# A minibinder at an acidic site on an exonuclease domain

One aspartate anchors our tour of this site, where a cluster of acidic side chains lies beside aromatic patches. It belongs to our target, an exonuclease domain-containing protein from Limimaricola.

Here is the target: MTNDYTNDLVFLDFEASSLAPDSWPVEIGLSWLTDTGEIESHARLIRRHPNWSMEAWSTQSEDLHSISYQVLETEGVEAANAAKWFLSNTRGRRIGSDAPEFEMKWLRRLLETSFDASAVDREIARVQDFYALIEPMLSEQSLDTFFERLARLPAPHRAGPDSSRYAKALKAAFDRR

And here is our starting minibinder: SRFVEYMAKKYAEKLPPEEREEFLAFVDENNPALEKFGEIVVEKANVSPAVKEVLKEMVKRIR

Structure prediction before any mutation:
Amino acid sequence: MTNDYTNDLVFLDFEASSLAPDSWPVEIGLSWLTDTGEIESHARLIRRHPNWSMEAWSTQSEDLHSISYQVLETEGVEAANAAKWFLSNTRGRRIGSDAPEFEMKWLRRLLETSFDASAVDREIARVQDFYALIEPMLSEQSLDTFFERLARLPAPHRAGPDSSRYAKALKAAFDRR
Amino acid sequence: SRFVEYMAKKYAEKLPPEEREEFLAFVDENNPALEKFGEIVVEKANVSPAVKEVLKEMVKRIR
Repeated sequence: MTNDYTNDLVFLDFEASSLAPDSWPVEIGLSWLTDTGEIESHARLIRRHPNWSMEAWSTQSEDLHSISYQVLETEGVEAANAAKWFLSNTRGRRIGSDAPEFEMKWLRRLLETSFDASAVDREIARVQDFYALIEPMLSEQSLDTFFERLARLPAPHRAGPDSSRYAKALKAAFDRR
Repeated sequence: SRFVEYMAKKYAEKLPPEEREEFLAFVDENNPALEKFGEIVVEKANVSPAVKEVLKEMVKRIR
């Protein structure tokens, strides 16, 4: 009606310490398509919070994302600052994830360092399946374009670039409309 | 995840019919972990070598 694109949908992506149930967030990424069709992509490394166990750090996951623990400790922001950054950049917007159960877990781990349980529960409930959010916006043809573009874009296991793939694919799908 | 399902449909065609069922069952059982930890999950997979090779190709394109 007013715009071919929308900026009210943010793709959330995390890199994590491991596959383990007690894993914790290592990097948070937020990406979206602006109302004018520009791609915004932002990420923060997250310093390990004292409540997060090093037993949940795996070399297999480190091999995927290529973030050494030392880089994380020297370049990561405090968990509280990452939590505030997340809230600031997602206020008033819908939040999509490719695997909500994982993002909800890592977001809970992040937010509980700074907020009480009821506030954390409210925020993690905002995380929805990205595909369920975009399917009503797209025809079958446009959705196929989304998947074709997504499959061609590189996925280097870093939260910024990985999350930006979704905004780029969404733009391609909207342009196909 | 719809993307993992989309990719699985395309990559299953690289396999003979009897191995397609093994491939698709593995994908169904391990979604959404394939979205986040695909390479780790596939490396540990107890499936035929042909299915494992196609899974490895597929997960490189997912993440």

That aspartate is the target's D98. Every structure and outcome we discuss is computed, so experiments might tell a different story. Each trial modifies the baseline, the best design so far. Substitutions are always in the binder, and the partners they touch are the target's.

## Along the first two helices

Trial 1 is Y6W+A33K+E39R. Y6 rests on the target's F147, A33 grazes F102, and E39 lies against L64. The combination is expected to enhance affinity and becomes the baseline. W6 keeps F147, reaches E148 and hydrogen-bonds to D144, while K33 settles on F102 and R39 retains L64. The larger ring and added positive charge may both help, but we cannot separate them.

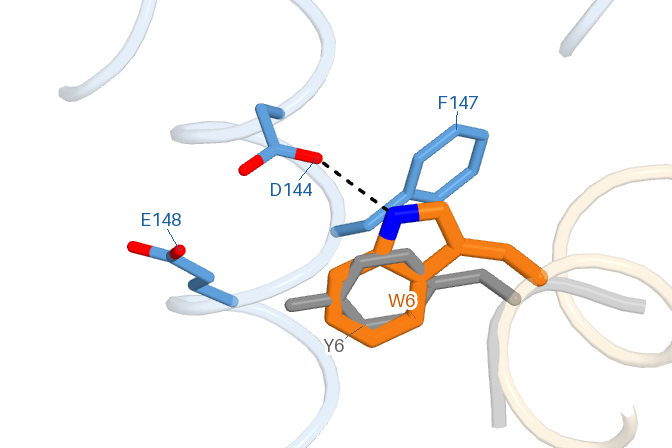
Y6W beside target D144, F147 and E148, with the old side chain gray, the new one orange and target residues blue. The close-ups each come from a single predicted structure, whose polar contacts are dashed; the discussion ignores those that don't recur across predictions.

Trial 2, E35D, shortens a glutamate that hydrogen-bonds to Y131 and presses against the like-charged D98. It scores above the baseline and is carried forward. D35 remains near D98 but no longer leans on it, which may ease repulsion.

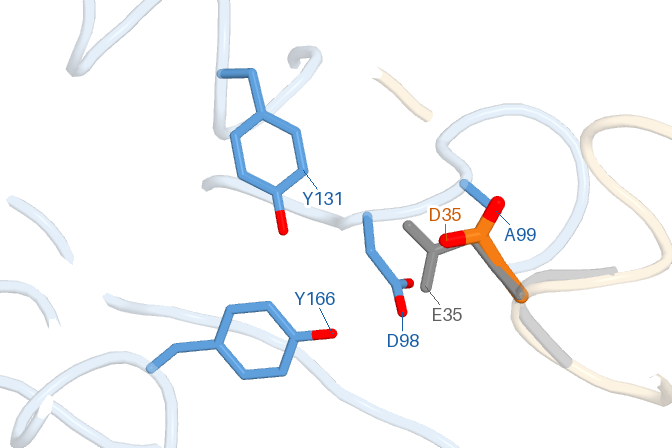
E35D with target D98, A99, Y131 and Y166.

## The end of the third helix

In trial 3, I62V trims a residue whose backbone hydrogen-bonds to the target's R165. Predicted binding is essentially unchanged, so we keep isoleucine. Valine makes the same bond, which needs no particular side chain.

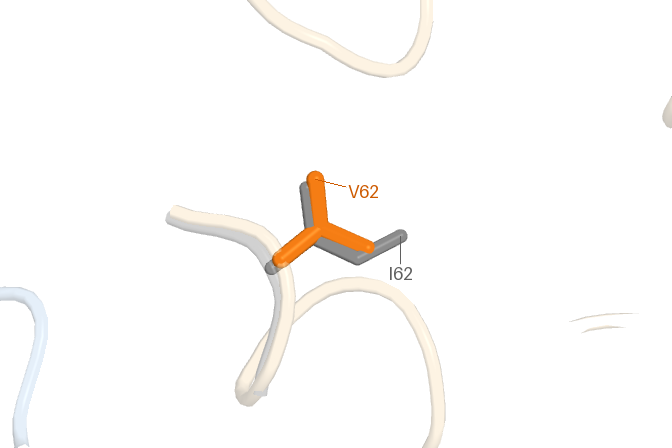
I62V, with no target residue close enough to draw.

Trial 4, V27A+I62V, repeats that substitution and also shrinks a second-helix valine with no lasting target contact. It scores level with the baseline, which stays. A27 has no steady partner either, and the R165 bond persists.

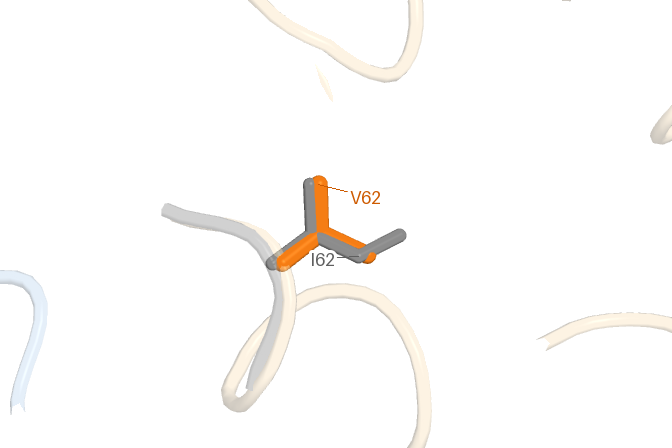
I62V in trial 4, with no target residue near enough to show.

## The acidic cluster and its rim

Trial 5 is K36N. This lysine forms salt bridges with the target's D13, D98 and E103 while lying against A99, F102 and W106. The variant is predicted to bind far more weakly. Short, neutral asparagine only brushes those partners, suggesting that charge and reach both matter.

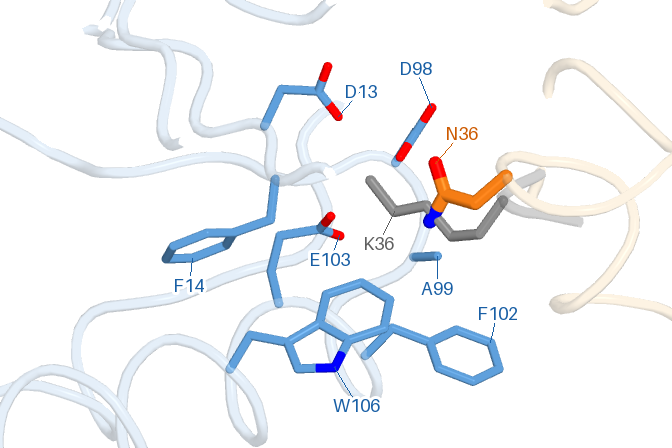
K36N among target D13, D98, F102, E103 and W106.

Trial 6, S1K, replaces the terminal serine resting on Y131. We get a design expected to be a much weaker binder. K1 makes a backbone hydrogen bond with D98, but the binder's P32, K33 and R63 each lose some packing. Perhaps the longer residue shifts how the binder sits.

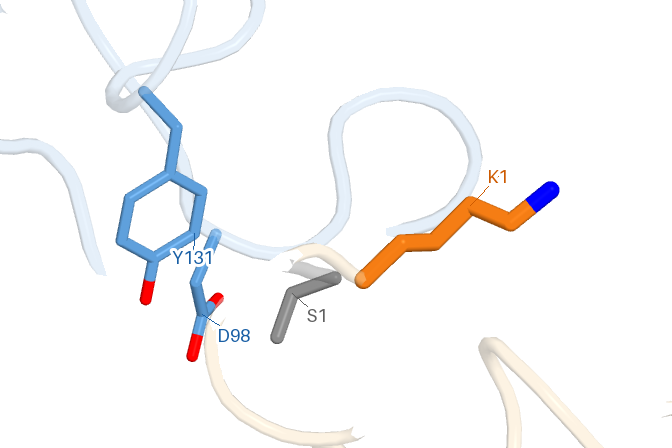
S1K near target D98 and Y131.

Trial 7 is R2F+R63Q. R2 touches Y131 and pairs with E135, while R63 forms salt bridges with D13, E15, D98 and D162. This is expected to reduce affinity sharply. F2 meets D129 and Y131, and Q63 hydrogen-bonds to E15, but both positions lose their salt bridges, the likely cost.

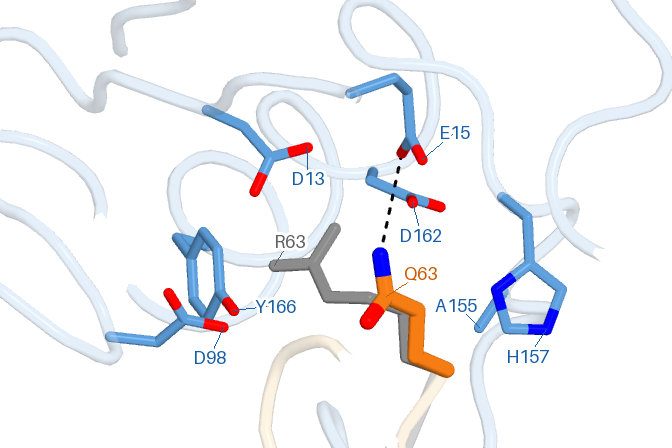
R63Q with target D13, E15, D98, H157 and D162.

Trial 8 combines S1R+K33M+R61Y. S1 touches Y131, K33 touches F102, and R61 hydrogen-bonds to the backbone of A151. The result scores far below the baseline. R1 makes scant contact, M33 covers L19 and F102, and Y61 trades the A151 bond for packing against P154. A long cation at position 1 is again suspect, though not isolated here.

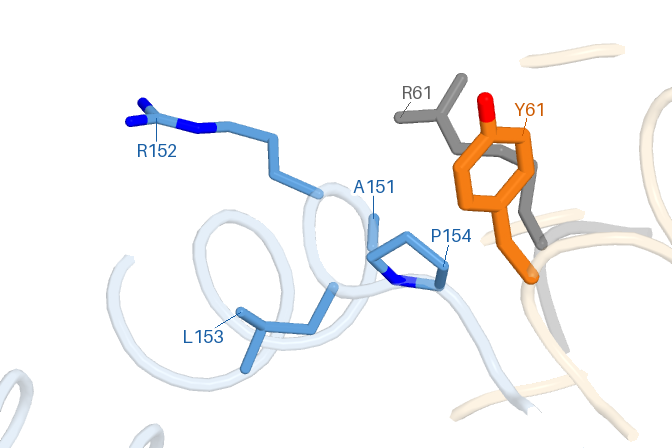
R61Y beside target A151, R152, L153 and P154.

## The hydrophobic patches and their neighbours

Trial 9 is P32K+F37G+R63H. P32 lies against A99, E101 and F102; F37 nestles among S18, L19, F102 and W106; R63 engages the acids. The design is predicted to bind more weakly. K32 keeps proline's partners, but G37 gives up the ring's packing and H63 offers hydrogen bonds in place of salt bridges. Either loss could be responsible.

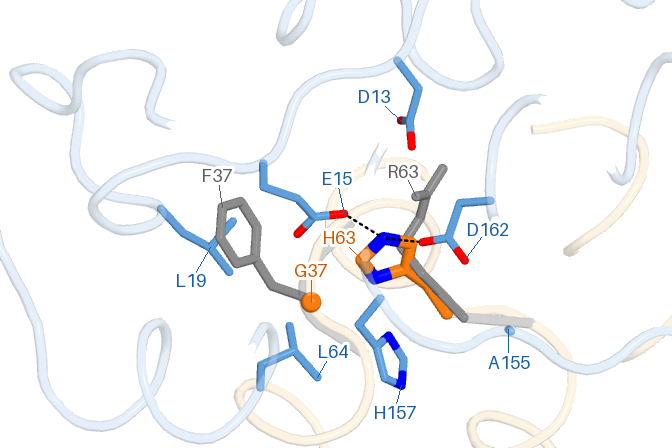
R63H and F37G with target E15, L19, L64, H157 and D162.

Trial 10, P32I+F37Y+R61N, revisits those two neighbours of the target's F102, along with the arginine bonded to A151. Together they are expected to reduce affinity greatly. I32 retains only F102, Y37 loses S18 and W106, and N61 hardly reaches the target. The damage may be spread across all three.

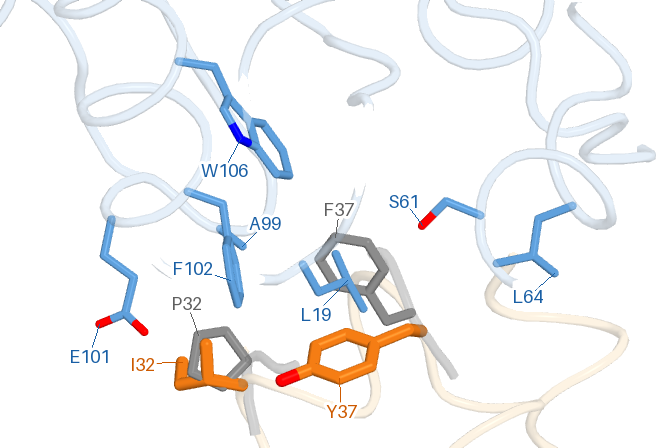
F37Y and P32I around target L19, E101, F102 and W106.

Trial 11 is W6R+R39L+I40F. W6 contacts D144, F147 and E148, R39 touches L64, and I40 meets L19 and Q60. This one scores below the baseline. R6 gains a salt bridge to D144 but loses E148, L39 has no steady partner, and F40 keeps isoleucine's contacts. Lost packing may outweigh the new charge pair.

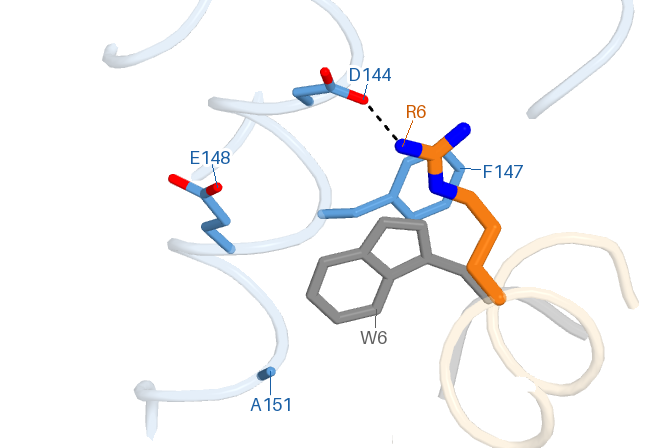
W6R beside target D144, F147, E148 and A151.

Trial 12, F3W+R61M, enlarges a ring seated on Y131, F147, L150 and A151, and replaces the arginine bonded to A151. The pair is expected to make a weaker binder. W3 keeps the same partners, while M61 retains only the backbone bond to R165. The missing A151 bond or the extra bulk could explain it.

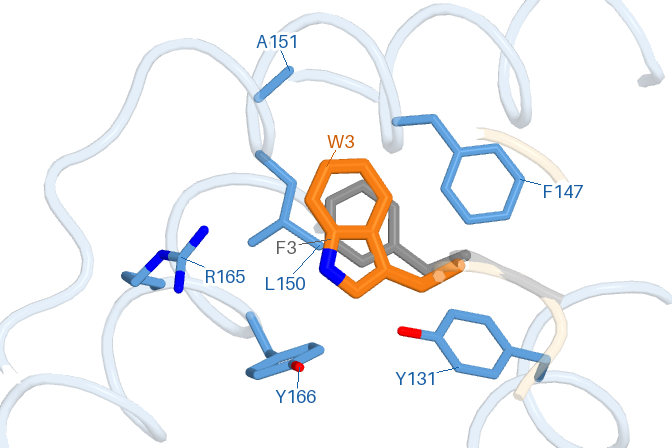
F3W against target Y131, F147, L150 and A151.

Trial 13 is S1Y+R2H+F37M. S1 and R2 touch Y131, R2 also pairs with E135, and F37 reaches F102 and W106. Binding is predicted to be far weaker. Y1 adds contacts with D98, P100 and E101, but H2 loses the salt bridge and M37 leaves the aromatics for A16, S61 and L64. The new contacts appear to be poor compensation.

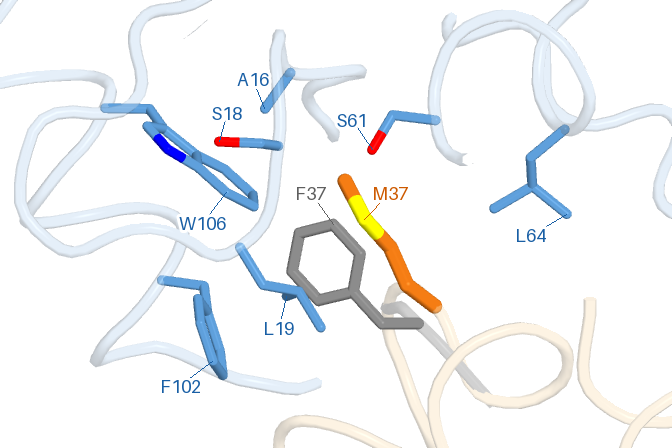
F37M among target A16, L19, S61, L64, F102 and W106.

## Charges facing D98

Trial 14 is K33R+K36R+R63Y. K33 rests on F102, while K36 and R63 both pair with the acidic cluster. The design scores far below the baseline. R33 only skims F102, R36 preserves lysine's salt bridges, and Y63 hydrogen-bonds to E15 but forms none. That points toward the lost charge at 63, without proving it.

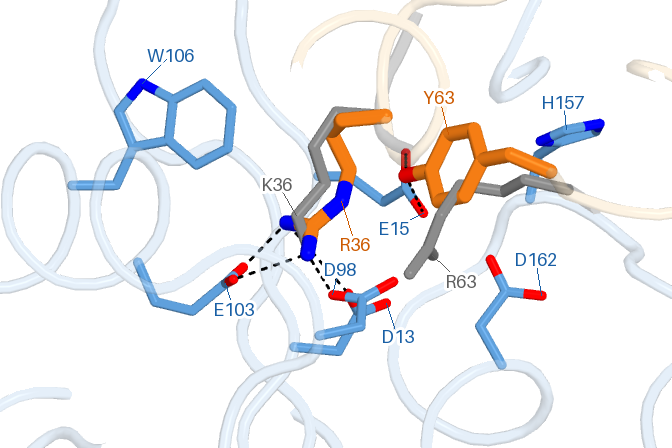
K36R and R63Y with target D13, E15, D98, E103 and D162.

Trial 15, M7L+D35Q, changes a methionine touching A151 and the aspartate near D98. It is predicted to bind more tightly and becomes our baseline. L7 scarcely meets A151, whereas Q35 sits against D98 and A99 and hydrogen-bonds to Y166. Relief of charge repulsion would fit trial 2 as well, although leucine may contribute.

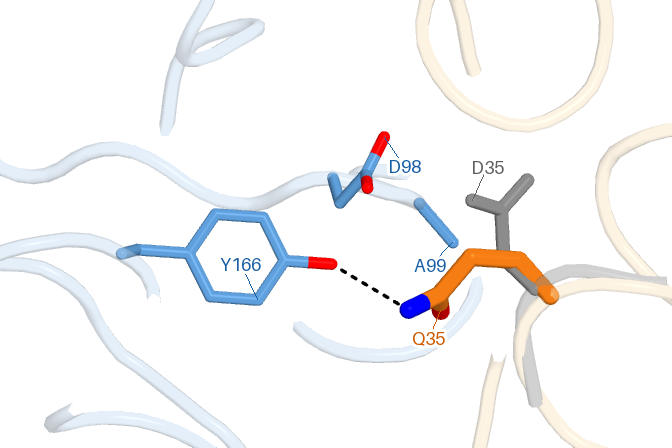
D35Q beside target D98, A99 and Y166.

## On and off the contact face

Trial 16, Y11F, removes a hydroxyl from a first-helix residue with no stable target contact. The substitution is expected to reduce affinity. F11 has no steady partner either, so the contacts leave this unexplained.

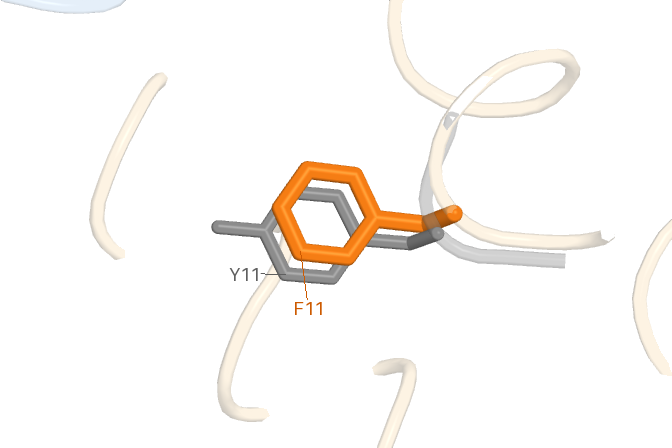
Y11F, with no target residue within drawing range.

Trial 17 is P32A, where proline now touches E101 and F102. Predicted affinity holds about steady, and proline stays. Alanine keeps both contacts, so the ring seems dispensable.

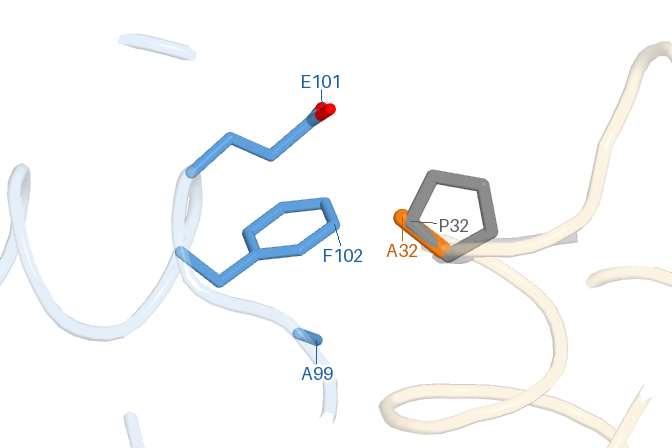
P32A with target A99, E101 and F102.

Trial 18 is F3K+I40F+K60R. F3 lies on F147, L150 and A151, I40 touches Q60 and L64, and K60 has no regular partner. This is expected to be a far weaker binder. K3 pairs with D98 but loses A151 and approaches the positive R165, while F40 and R60 gain no partners. Putting a charge on a hydrophobic patch is a plausible cause.

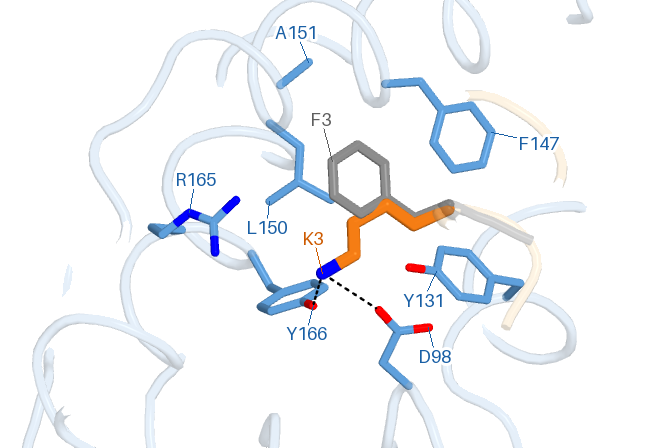
F3K among target D98, F147, L150, A151 and R165.

## The whole interface

The best design comes from trial 15 and carries Y6W+M7L+A33K+E35Q+E39R. It is predicted to bind far more tightly than the start, with a confidently modelled interface.

Here is its sequence: SRFVEWLAKKYAEKLPPEEREEFLAFVDENNPKLQKFGRIVVEKANVSPAVKEVLKEMVKRIR

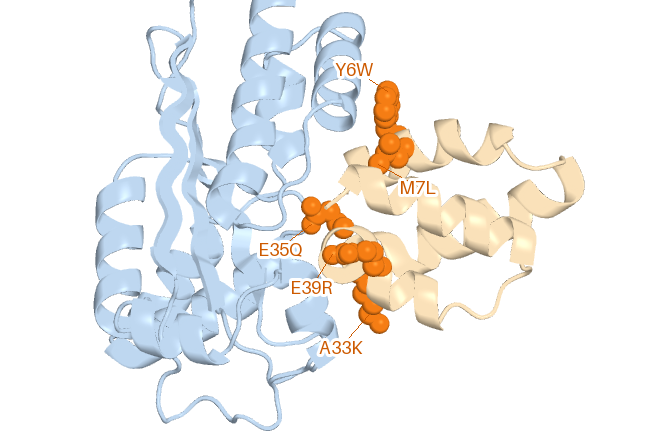
The final complex, with the target pale blue, the binder pale orange and side chains that differ from the start as orange spheres.

So what does this target want? The predictions favor long, positive side chains reaching its acidic cluster: binder K36, tested alone, and R63, implicated only in combinations. Nearby, position 35 seems best neutral and polar. They also favor aromatic binder residues, with F3 and W6 on the target's F147, and F37 on its F102 and W106. At the edges, binder R2 pairs with E135 and R61 bonds to the A151 backbone, though these preferences all rest on combined substitutions.

Binder positions 32 and 62 tolerate modest trimming. The predictions argue against an acid facing D98, a long cation at position 1, removing the binder's Y11 hydroxyl, and trading aromatic packing for an extra salt bridge.